# A minibinder against a glutaredoxin-family arsenate reductase

The target was an arsenate reductase of the glutaredoxin family, possibly one domain of the full protein. The binding site combined loops and short stretches of helix, with basic, small polar and hydrophobic side chains.

Target sequence: MYGLGHCSTCQKAQAALEEAGWTVAFRDVQKEPLAQALRQRLADEWGDKIINRASLTWRGMSDDERATDPVTSMGEKPSVMKRPAIETGDLRLLGWTANVKRALDVPV

Starting minibinder, 68 residues: SPSDEEVVEAFDRLAREFVRQNPGLSAAELAIGFQRQLDREGEDDILNALPDPALTIAMFEELKRELA

The two are predicted to dock like this:
Amino acid sequence: MYGLGHCSTCQKAQAALEEAGWTVAFRDVQKEPLAQALRQRLADEWGDKIINRASLTWRGMSDDERATDPVTSMGEKPSVMKRPAIETGDLRLLGWTANVKRALDVPV
Amino acid sequence: SPSDEEVVEAFDRLAREFVRQNPGLSAAELAIGFQRQLDREGEDDILNALPDPALTIAMFEELKRELA
């Protein structure tokens, strides 16, 4: 699970997954910034969906900063990344929605 | 799921309402209280828009000035 350690959604997701029987490896992308190769993989998989344009981080960016690609944006300002990003086996999931919960056998 | 634009509109509305309902709170207290209210209400999309405490505090500092 990739996210921010202070993000309550990430904290709730980790607790719910552990209660459902998952072993969760959590990575705080602010404490341990993503390497370019990992940022590129996330951008290839999710496209523009990996950027949370409702976030205060995004909204505080200049027009020039907003015009950059997701790989650059996640490197410079990790908190623009939509979170949590979850990978297990062949599953690739983004956010903490009802569909994500159902895919992981977590009560909605 | 709501669009990013819908989340922004709901975020701004709820944040301004929270300031108006809590005029005696500092920006730091507003940031904590707002997050707690959003957690209670299950507003996960808006919670995801709150990236870190410093930016949230700065937003409430500006809102307090604007609504003063």
């Amino acid at each position: 699970m990739y996210g921010l350690g202070h993000c309550s959604t990430c904290q709730k997701a980790q607790a719910a997954l552990e209660e459902a029987g998952w072993t969760v490896a959590f990575r705080d992308v602010q404490k341990e910034p993503l390497a370019q190769a990992l940022r590129q993989r996330l951008a290839d998989e999710w496209g523009d969906k990996i950027i949370n344009r409702a976030s205060l981080t995004w909204r505080g960016m200049s027009d020039d900063e907003r015009a950059t690609d997701p790989v650059t944006s996640m490197g410079e300002k990790p908190s623009v990344m939509k979170r949590p990003a979850i990978e297990t086996g062949d599953l690739r999931l983004l956010g903490w929605t009802a569909n994500v919960k159902r895919a992981l056998d977590v009560p909605v | 799921s709501p669009s990013d634009e819908e989340v922004v509109e709901a975020f701004d509305r709820l944040a301004r309402e929270f300031v108006r309902q809590n005029p005696g709170l500092s920006a730091a207290e507003l940031a904590i209280g707002f997050q707690r209210q959003l957690d209670r209400e299950g507003e996960d999309d808006i919670l995801n828009a709150l990236p870190d405490p410093a930016l949230t505090i700065a937003m409430f500092e500006e809102l307090k000035r604007e609504l003063a």

All structures and outcomes here were computed, and none was measured experimentally.

In the starting model, the binder's first helix lay against target Arg53, Ala54, Leu56 and Arg59. Helices 2 and 3 reached target Ser8, Lys12, Asn52 and Arg83, while the following loop and helix 4 covered target Leu56, Thr57 and Ser79. Each design was made from the best so far, called the baseline, and compared with it.

## 1. N48V and P51D

N48V with P51D was predicted to stabilize the complex greatly. Binder Pro51, in the loop after helix 3, had rested against target Leu56 and Ser79. Asp51 instead hydrogen-bonded to target Thr57 and Ser79 and to the backbone of Leu56 and Thr57, while its own backbone bonded to target His6. A carboxylate plausibly suits the exposed amides where this target helix begins.

Binder Val48, in helix 3, gave up the asparagine's side-chain hydrogen bonds, kept the backbone bonds to target Asn52 and Arg83, and added contact with Thr9. The two contributions could not be separated, and both substitutions entered the baseline.

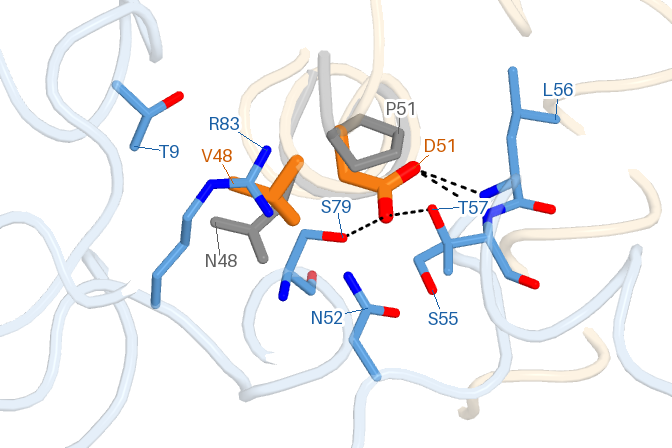
P51D and N48V (old side chains gray, new ones orange) among target Thr9, Asn52, Leu56, Thr57, Ser79 and Arg83 (blue). In every panel, a dashed line is a polar contact in that particular model; the description keeps to bonds found in a majority of the models.

## 2. V8A, F11L and T56V

With V8A, F11L and T56V, the modelled interface improved. In helix 1, binder Ala8 still met target Ala54 and Arg59, whereas Leu11 only grazed target Leu56, which the phenylalanine had pressed against. Binder Val56 in helix 4 and Leu50 in the loop now settled against that leucine, so better hydrophobic cover from this side may explain the gain. All three substitutions were carried forward.

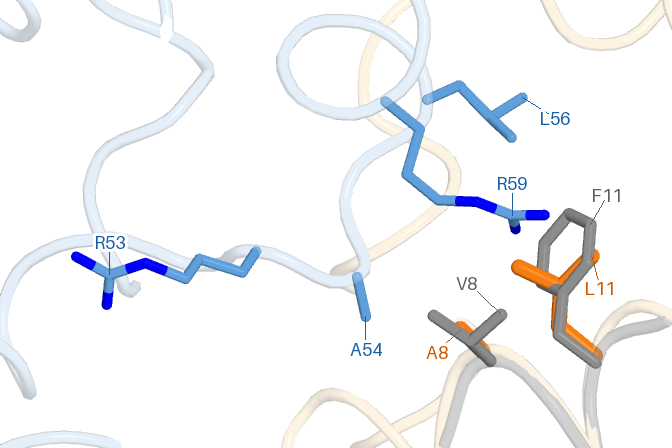
V8A and F11L beside target Arg53, Ala54, Leu56 and Arg59.

## 3. D44Y and L55M

The design with D44Y and L55M was predicted to bind much more weakly. Binder Asp44, in helix 3, had formed a hydrogen bond with target Thr9 and a salt bridge with Lys12; tyrosine merely leaned on the lysine. The backbone bond from binder Val48 to target Asn52 also disappeared. Binder Met55 in helix 4 kept the leucine's partners, making position 44 the likelier cause. Neither substitution was kept.

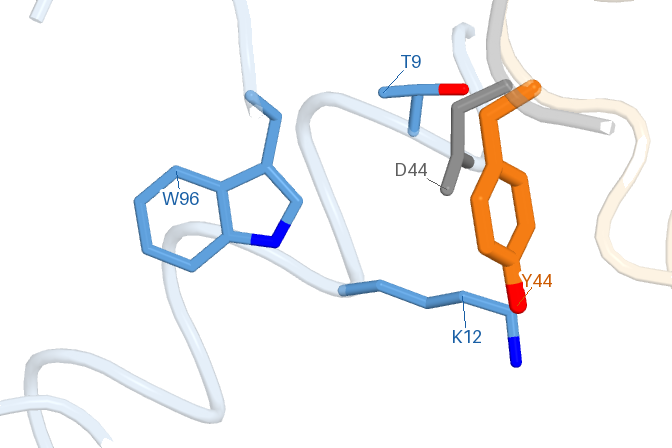
D44Y with target Thr9, Lys12 and Trp96.

## 4. D51Q and M59L

D51Q and M59L were predicted to destabilize the complex severely, and the baseline stood. The binder could not be placed reliably, so its new contacts were unknown. Binder Met59 in helix 4 had only brushed target Leu56, which suggested that the larger cost came from putting a longer, neutral glutamine into the network around binder Asp51.

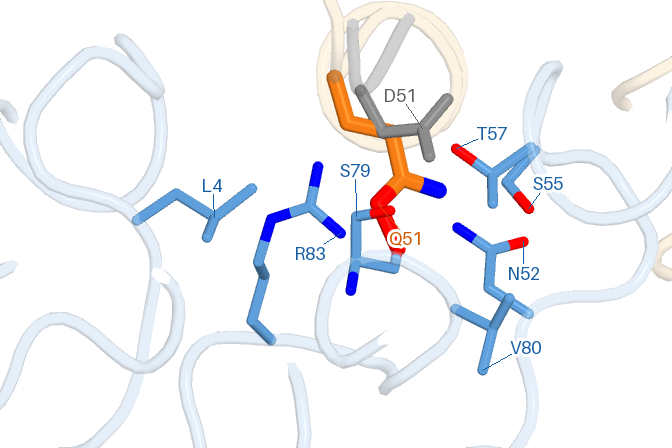
D51Q near target Asn52, Ser55, Thr57 and Ser79.

## 5. A8E, V48S and L55E

After A8E, V48S and L55E, the modelled interface deteriorated sharply. Binder Glu8 gained a salt bridge to target Arg59 but left Ala54. Binder Ser48 kept its backbone bonds, yet both it and Asp44 lost target Thr9, and binder Glu55 lost target Thr57. The new charge pair apparently could not offset these losses, and the design was dropped.

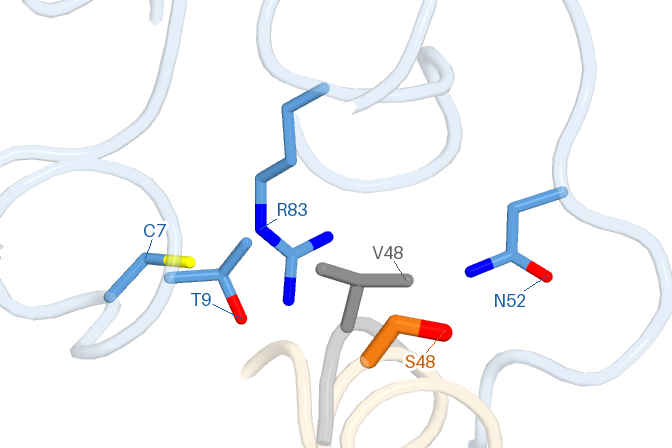
V48S with target Cys7, Thr9, Asn52 and Arg83.

## 6. V48S, P53D and L55E

Combining V48S, P53D and L55E also gave much weaker predicted binding. Binder positions 44 and 48 again lost target Thr9, and Glu55 again lost target Thr57. In helix 4, binder Asp53 did not hold the proline's contact with target His6. The repeated pattern implicated V48S, L55E or both, each of which made a hydrophobic contact residue polar. The baseline was retained.

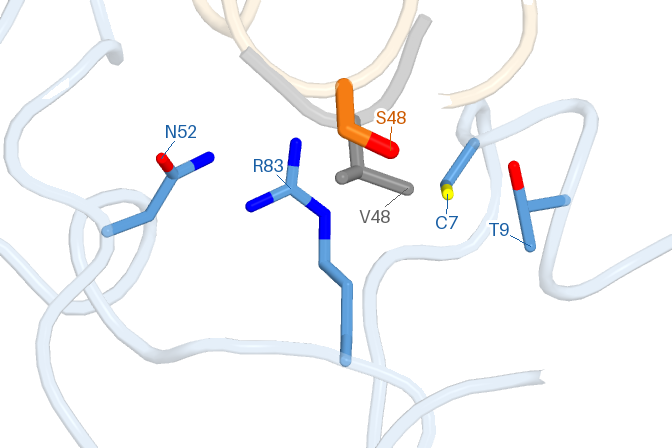
V48S in this design, beside target Cys7, Thr9, Asn52 and Arg83.

## 7. V48L, D51H and L55M

V48L, D51H and L55M were predicted to destabilize the complex strongly and were discarded. No dependable binding arrangement emerged. Binder positions 48 and 55 stayed hydrophobic, while the bulky, mostly neutral histidine seemed a poor replacement for the carboxylate facing target Thr57, although no contacts could confirm this.

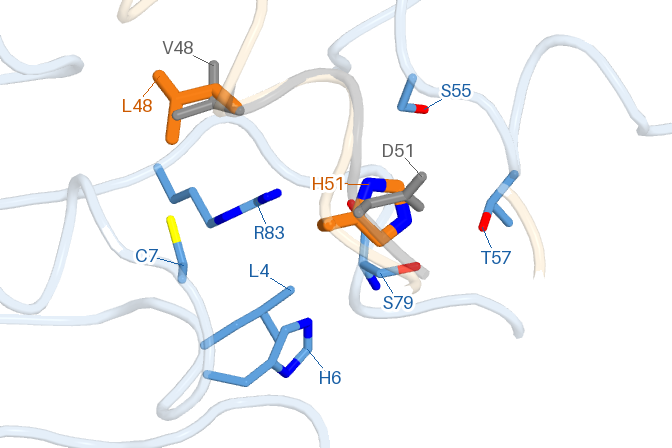
D51H and V48L laid onto the baseline pose, near target His6, Thr57, Ser79 and Arg83.

## 8. L11F, D44L and L50M

With L11F, D44L and L50M, the modelled interface became far worse. Binder Phe11 regained target Leu56, but Met50 lost it. Binder Leu44 made a backbone bond to target Thr9 and touched Lys12, without the salt bridge. The bond from binder Val48 to target Asn52 went too, as did the close fit of binder Asp51 against target Thr57. New contacts from binder Gln35 and Leu47 to target Ser8 evidently did not compensate, and nothing was carried forward.

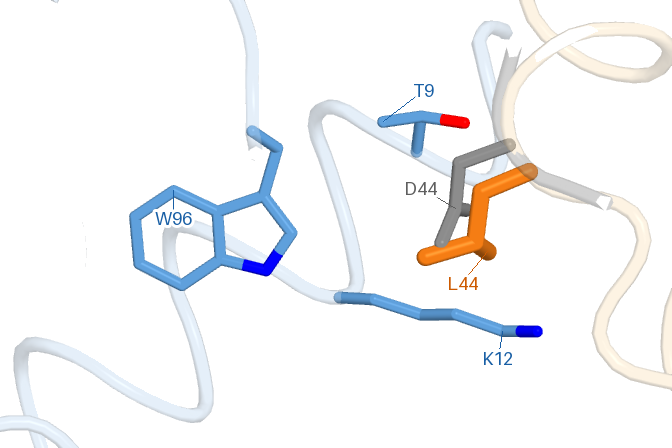
D44L beside target Thr9, Lys12 and Trp96.

## 9. D39Y and D44I

The D39Y and D44I design was predicted to bind far more weakly. Both binder aspartates, on helices 2 and 3, had paired with target Lys12. Their replacements lay against target Ser8 and Thr9, respectively, and binder Val48 again lost its bond to target Asn52. Leaving the lysine without these acidic partners probably contributed. The baseline stayed in place.

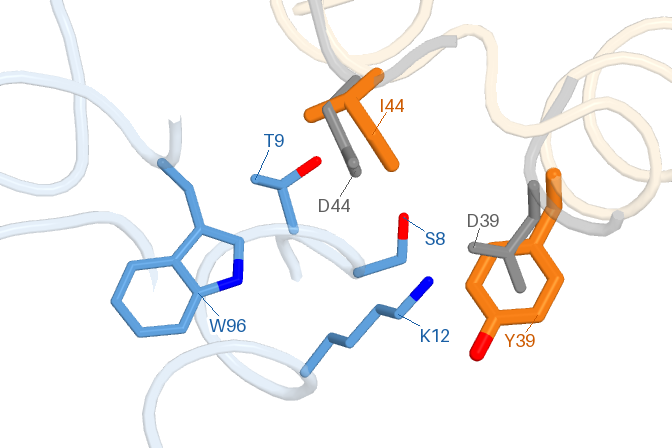
D44I and D39Y with target Ser8, Thr9, Lys12 and Trp96.

## 10. D4F, D39R and D51Q

D4F, D39R and D51Q greatly destabilized the modelled complex and were not retained. The binder's position became uncertain. In the baseline, binder Asp4 in helix 1 bonded to the backbone of target Arg53 and paired with Lys82, while binder Asp39 paired with target Lys12. Removing acids and adding an arginine probably suited this basic surface poorly, on top of disturbing the binder's Asp51 network.

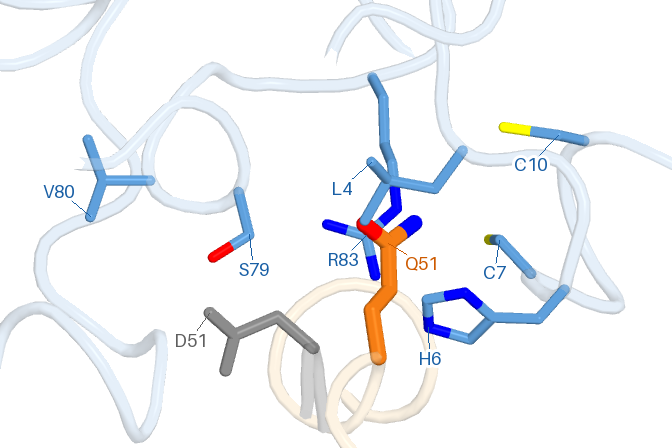
D51Q laid onto the baseline pose, near target His6, Cys7, Ser79 and Arg83.

## 11. D4Q, D44N and A49R

D4Q, D44N and A49R made predicted binding much weaker, and the model gave no trustworthy placement. The amides removed the charges that had paired with target Lys82 and Lys12. Binder Ala49, in helix 3, had sat against target Ala54 with a backbone-to-backbone bond to Leu56, a close approach that arginine may have obstructed. The design was set aside.

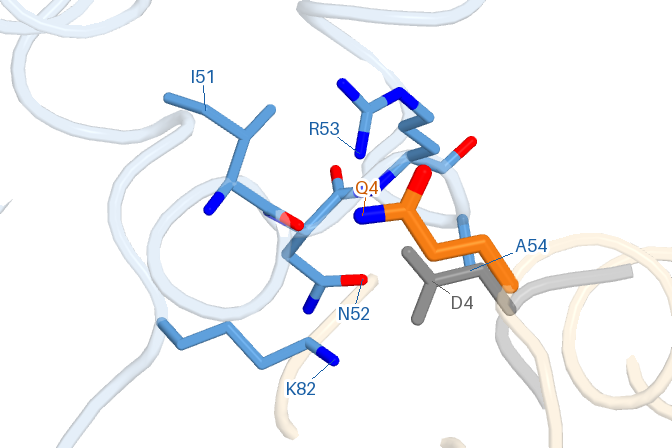
D4Q laid onto the baseline pose, beside target Arg53, Ala54 and Lys82.

## 12. A8I and D51T

With A8I and D51T, the modelled interface deteriorated greatly. Binder Ile8 kept the alanine's partners. Binder Thr51 still bonded to target His6 and Thr57, but lost the hydrogen bonds to target Ser79 and the Leu56 backbone. This suggested that a hydroxyl could reproduce only part of the carboxylate's network. The baseline was unchanged.

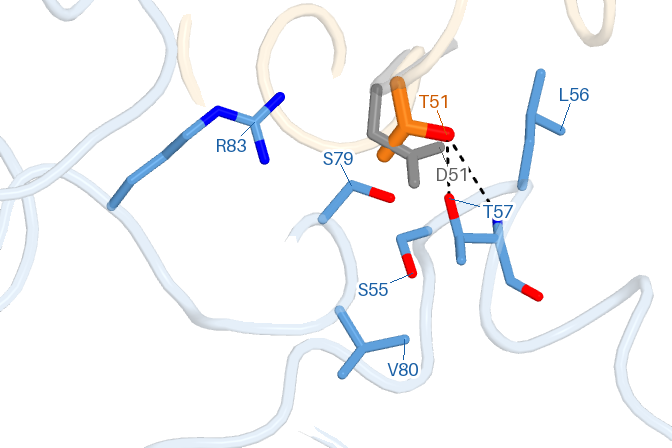
D51T among target Ser55, Leu56, Thr57 and Ser79.

## 13. L47V, V48S and D51P

L47V, V48S and D51P were predicted to destabilize the complex heavily, leaving its geometry unresolved. Binder Leu47, in helix 3, had only skimmed target Ser8, Thr9, Lys12 and Arg83. Likelier causes were the loss of the binder's Val48 side chain and the return of Pro51, whose ring cannot make the aspartate's hydrogen bonds. The combination was rejected.

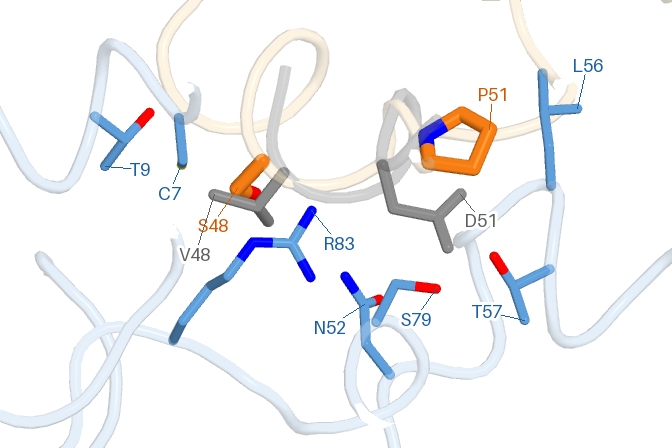
D51P and V48S with target Thr9, Asn52, Leu56, Thr57, Ser79 and Arg83.

## 14. L47R, D51P and L55M

The design carrying L47R, D51P and L55M was expected to bind much more weakly and was dropped. Its placement was too uncertain to yield contacts. Proline again removed the binder's loop carboxylate, and binder Arg47 may also have been repelled by target Lys12 and Arg83.

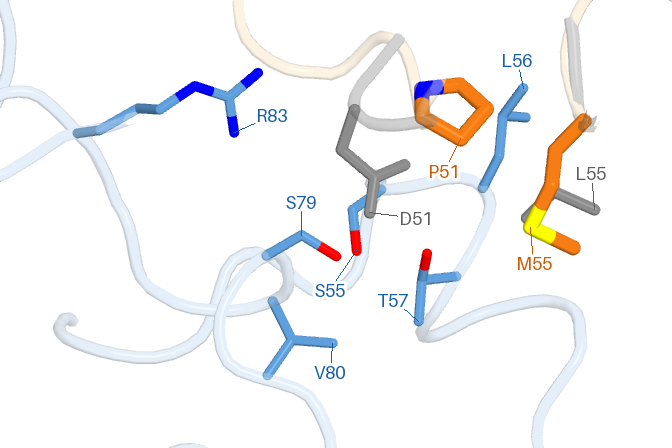
D51P and L55M laid onto the baseline pose, near target Ser55, Leu56, Thr57 and Ser79.

## 15. D44L and L55F

D44L and L55F caused a large deterioration of the modelled interface. Binder Phe55 maintained contact with target Leu56 and Thr57, but binder Leu44 scarcely reached target Thr9 or Lys12. The bond from binder Val48 to target Asn52 was lost once more, suggesting that the aspartate helped seat helix 3. Neither substitution was adopted.

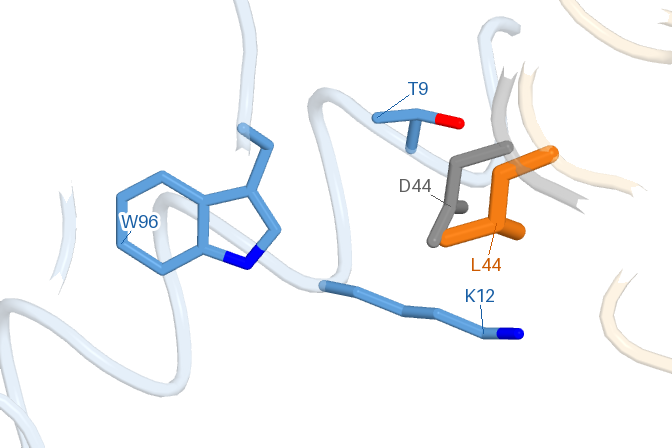
D44L in this design, with target Thr9, Lys12 and Trp96.

## 16. V7W, D12W and D44H

V7W, D12W and D44H were predicted to weaken binding greatly, and no reliable arrangement was found. In helix 1, binder Val7 had touched target Ala54, and binder Asp12 had paired with target Arg59. The tryptophans may have crowded this face, while histidine removed the acid opposite target Lys12. The baseline held.

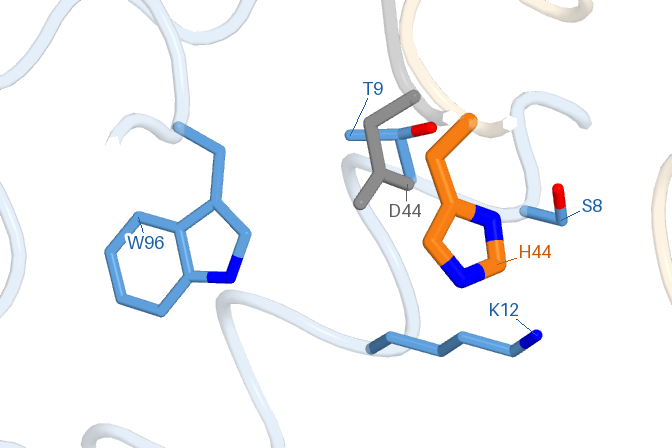
D44H near target Ser8, Thr9, Lys12 and Trp96.

## 17. D12Y, I32A and L47V

The design with D12Y, I32A and L47V was predicted to bind more tightly and became the baseline. Binder Tyr12 gave up the salt bridge to target Arg59, only brushing it and Leu56. Binder position 32, in helix 2, had no lasting target contact before or after, and Val47 remained peripheral.

Elsewhere, binder Gln35 and Asp39 gained hydrogen bonds to target Ser8, with Asp39 losing its bridge to target Lys12, and binder Met59 closed against target Leu56. The smaller side chains may have let the helices resettle, but the substituted residues' own contacts did not explain the gain.

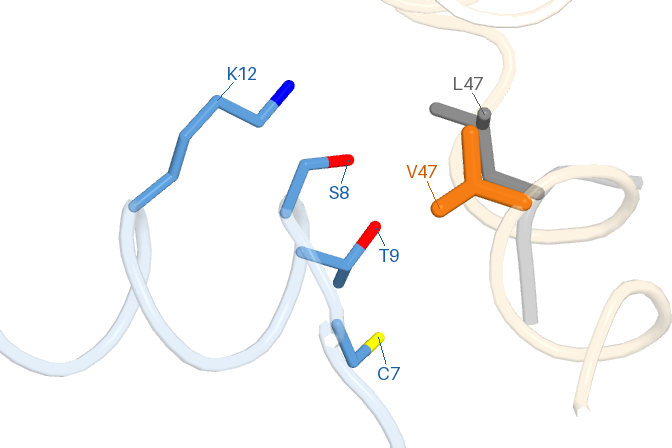
L47V beside target Cys7, Ser8, Thr9 and Lys12.

## The final design

Design 17 was the best overall and was predicted to bind far more tightly than the start, with a confidently modelled interface. It carried V8A, F11L, D12Y, I32A, L47V, N48V, P51D and T56V.

Final sequence: SPSDEEVAEALYRLAREFVRQNPGLSAAELAAGFQRQLDREGEDDIVVALDDPALVIAMFEELKRELA

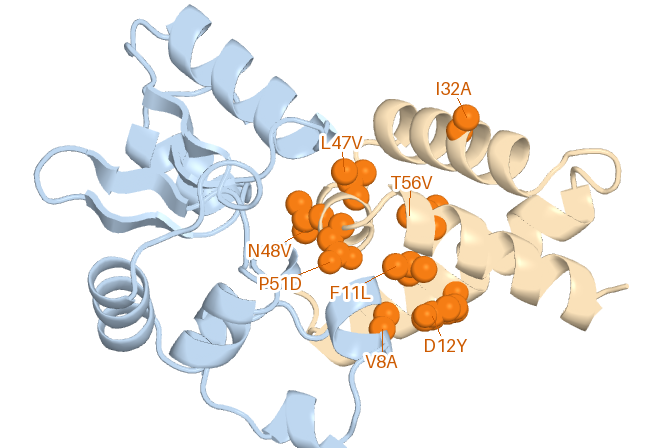
The whole final complex, with the target pale blue, the binder pale orange and side chains that differ from the start as orange spheres.

## What this target wants from a binder

Substitutions always came in groups, so preferences at single positions are inferences. The predictions most consistently favored two binder aspartates: Asp51, bonding to target Thr57, Ser79 and the backbone at Leu56 and Thr57, and Asp44, joining target Thr9 and Lys12. Every design that replaced either fared far worse.

Between them, the models favored a compact hydrophobic valine at binder position 48 and kept a small alanine at 49, with backbone bonds to target Asn52, Arg83 and Leu56. They also favored nonpolar cover for target Leu56 from binder Leu50, Leu55, Val56 and Met59. Supporting contacts came from small binder residues at 7 and 8 against target Ala54, an acid at 4 by target Lys82, polar groups at 35 and 39 by target Ser8, and proline at 53 against target His6. The salt bridges from binder positions 12 and 39 appeared dispensable.

The predictions argued against neutral or bulky replacements for binder Asp44 and Asp51, and against combining serine at 48 with glutamate at 55. More tentatively, they disfavored adding arginines opposite this basic site or crowding helix 1 with tryptophans.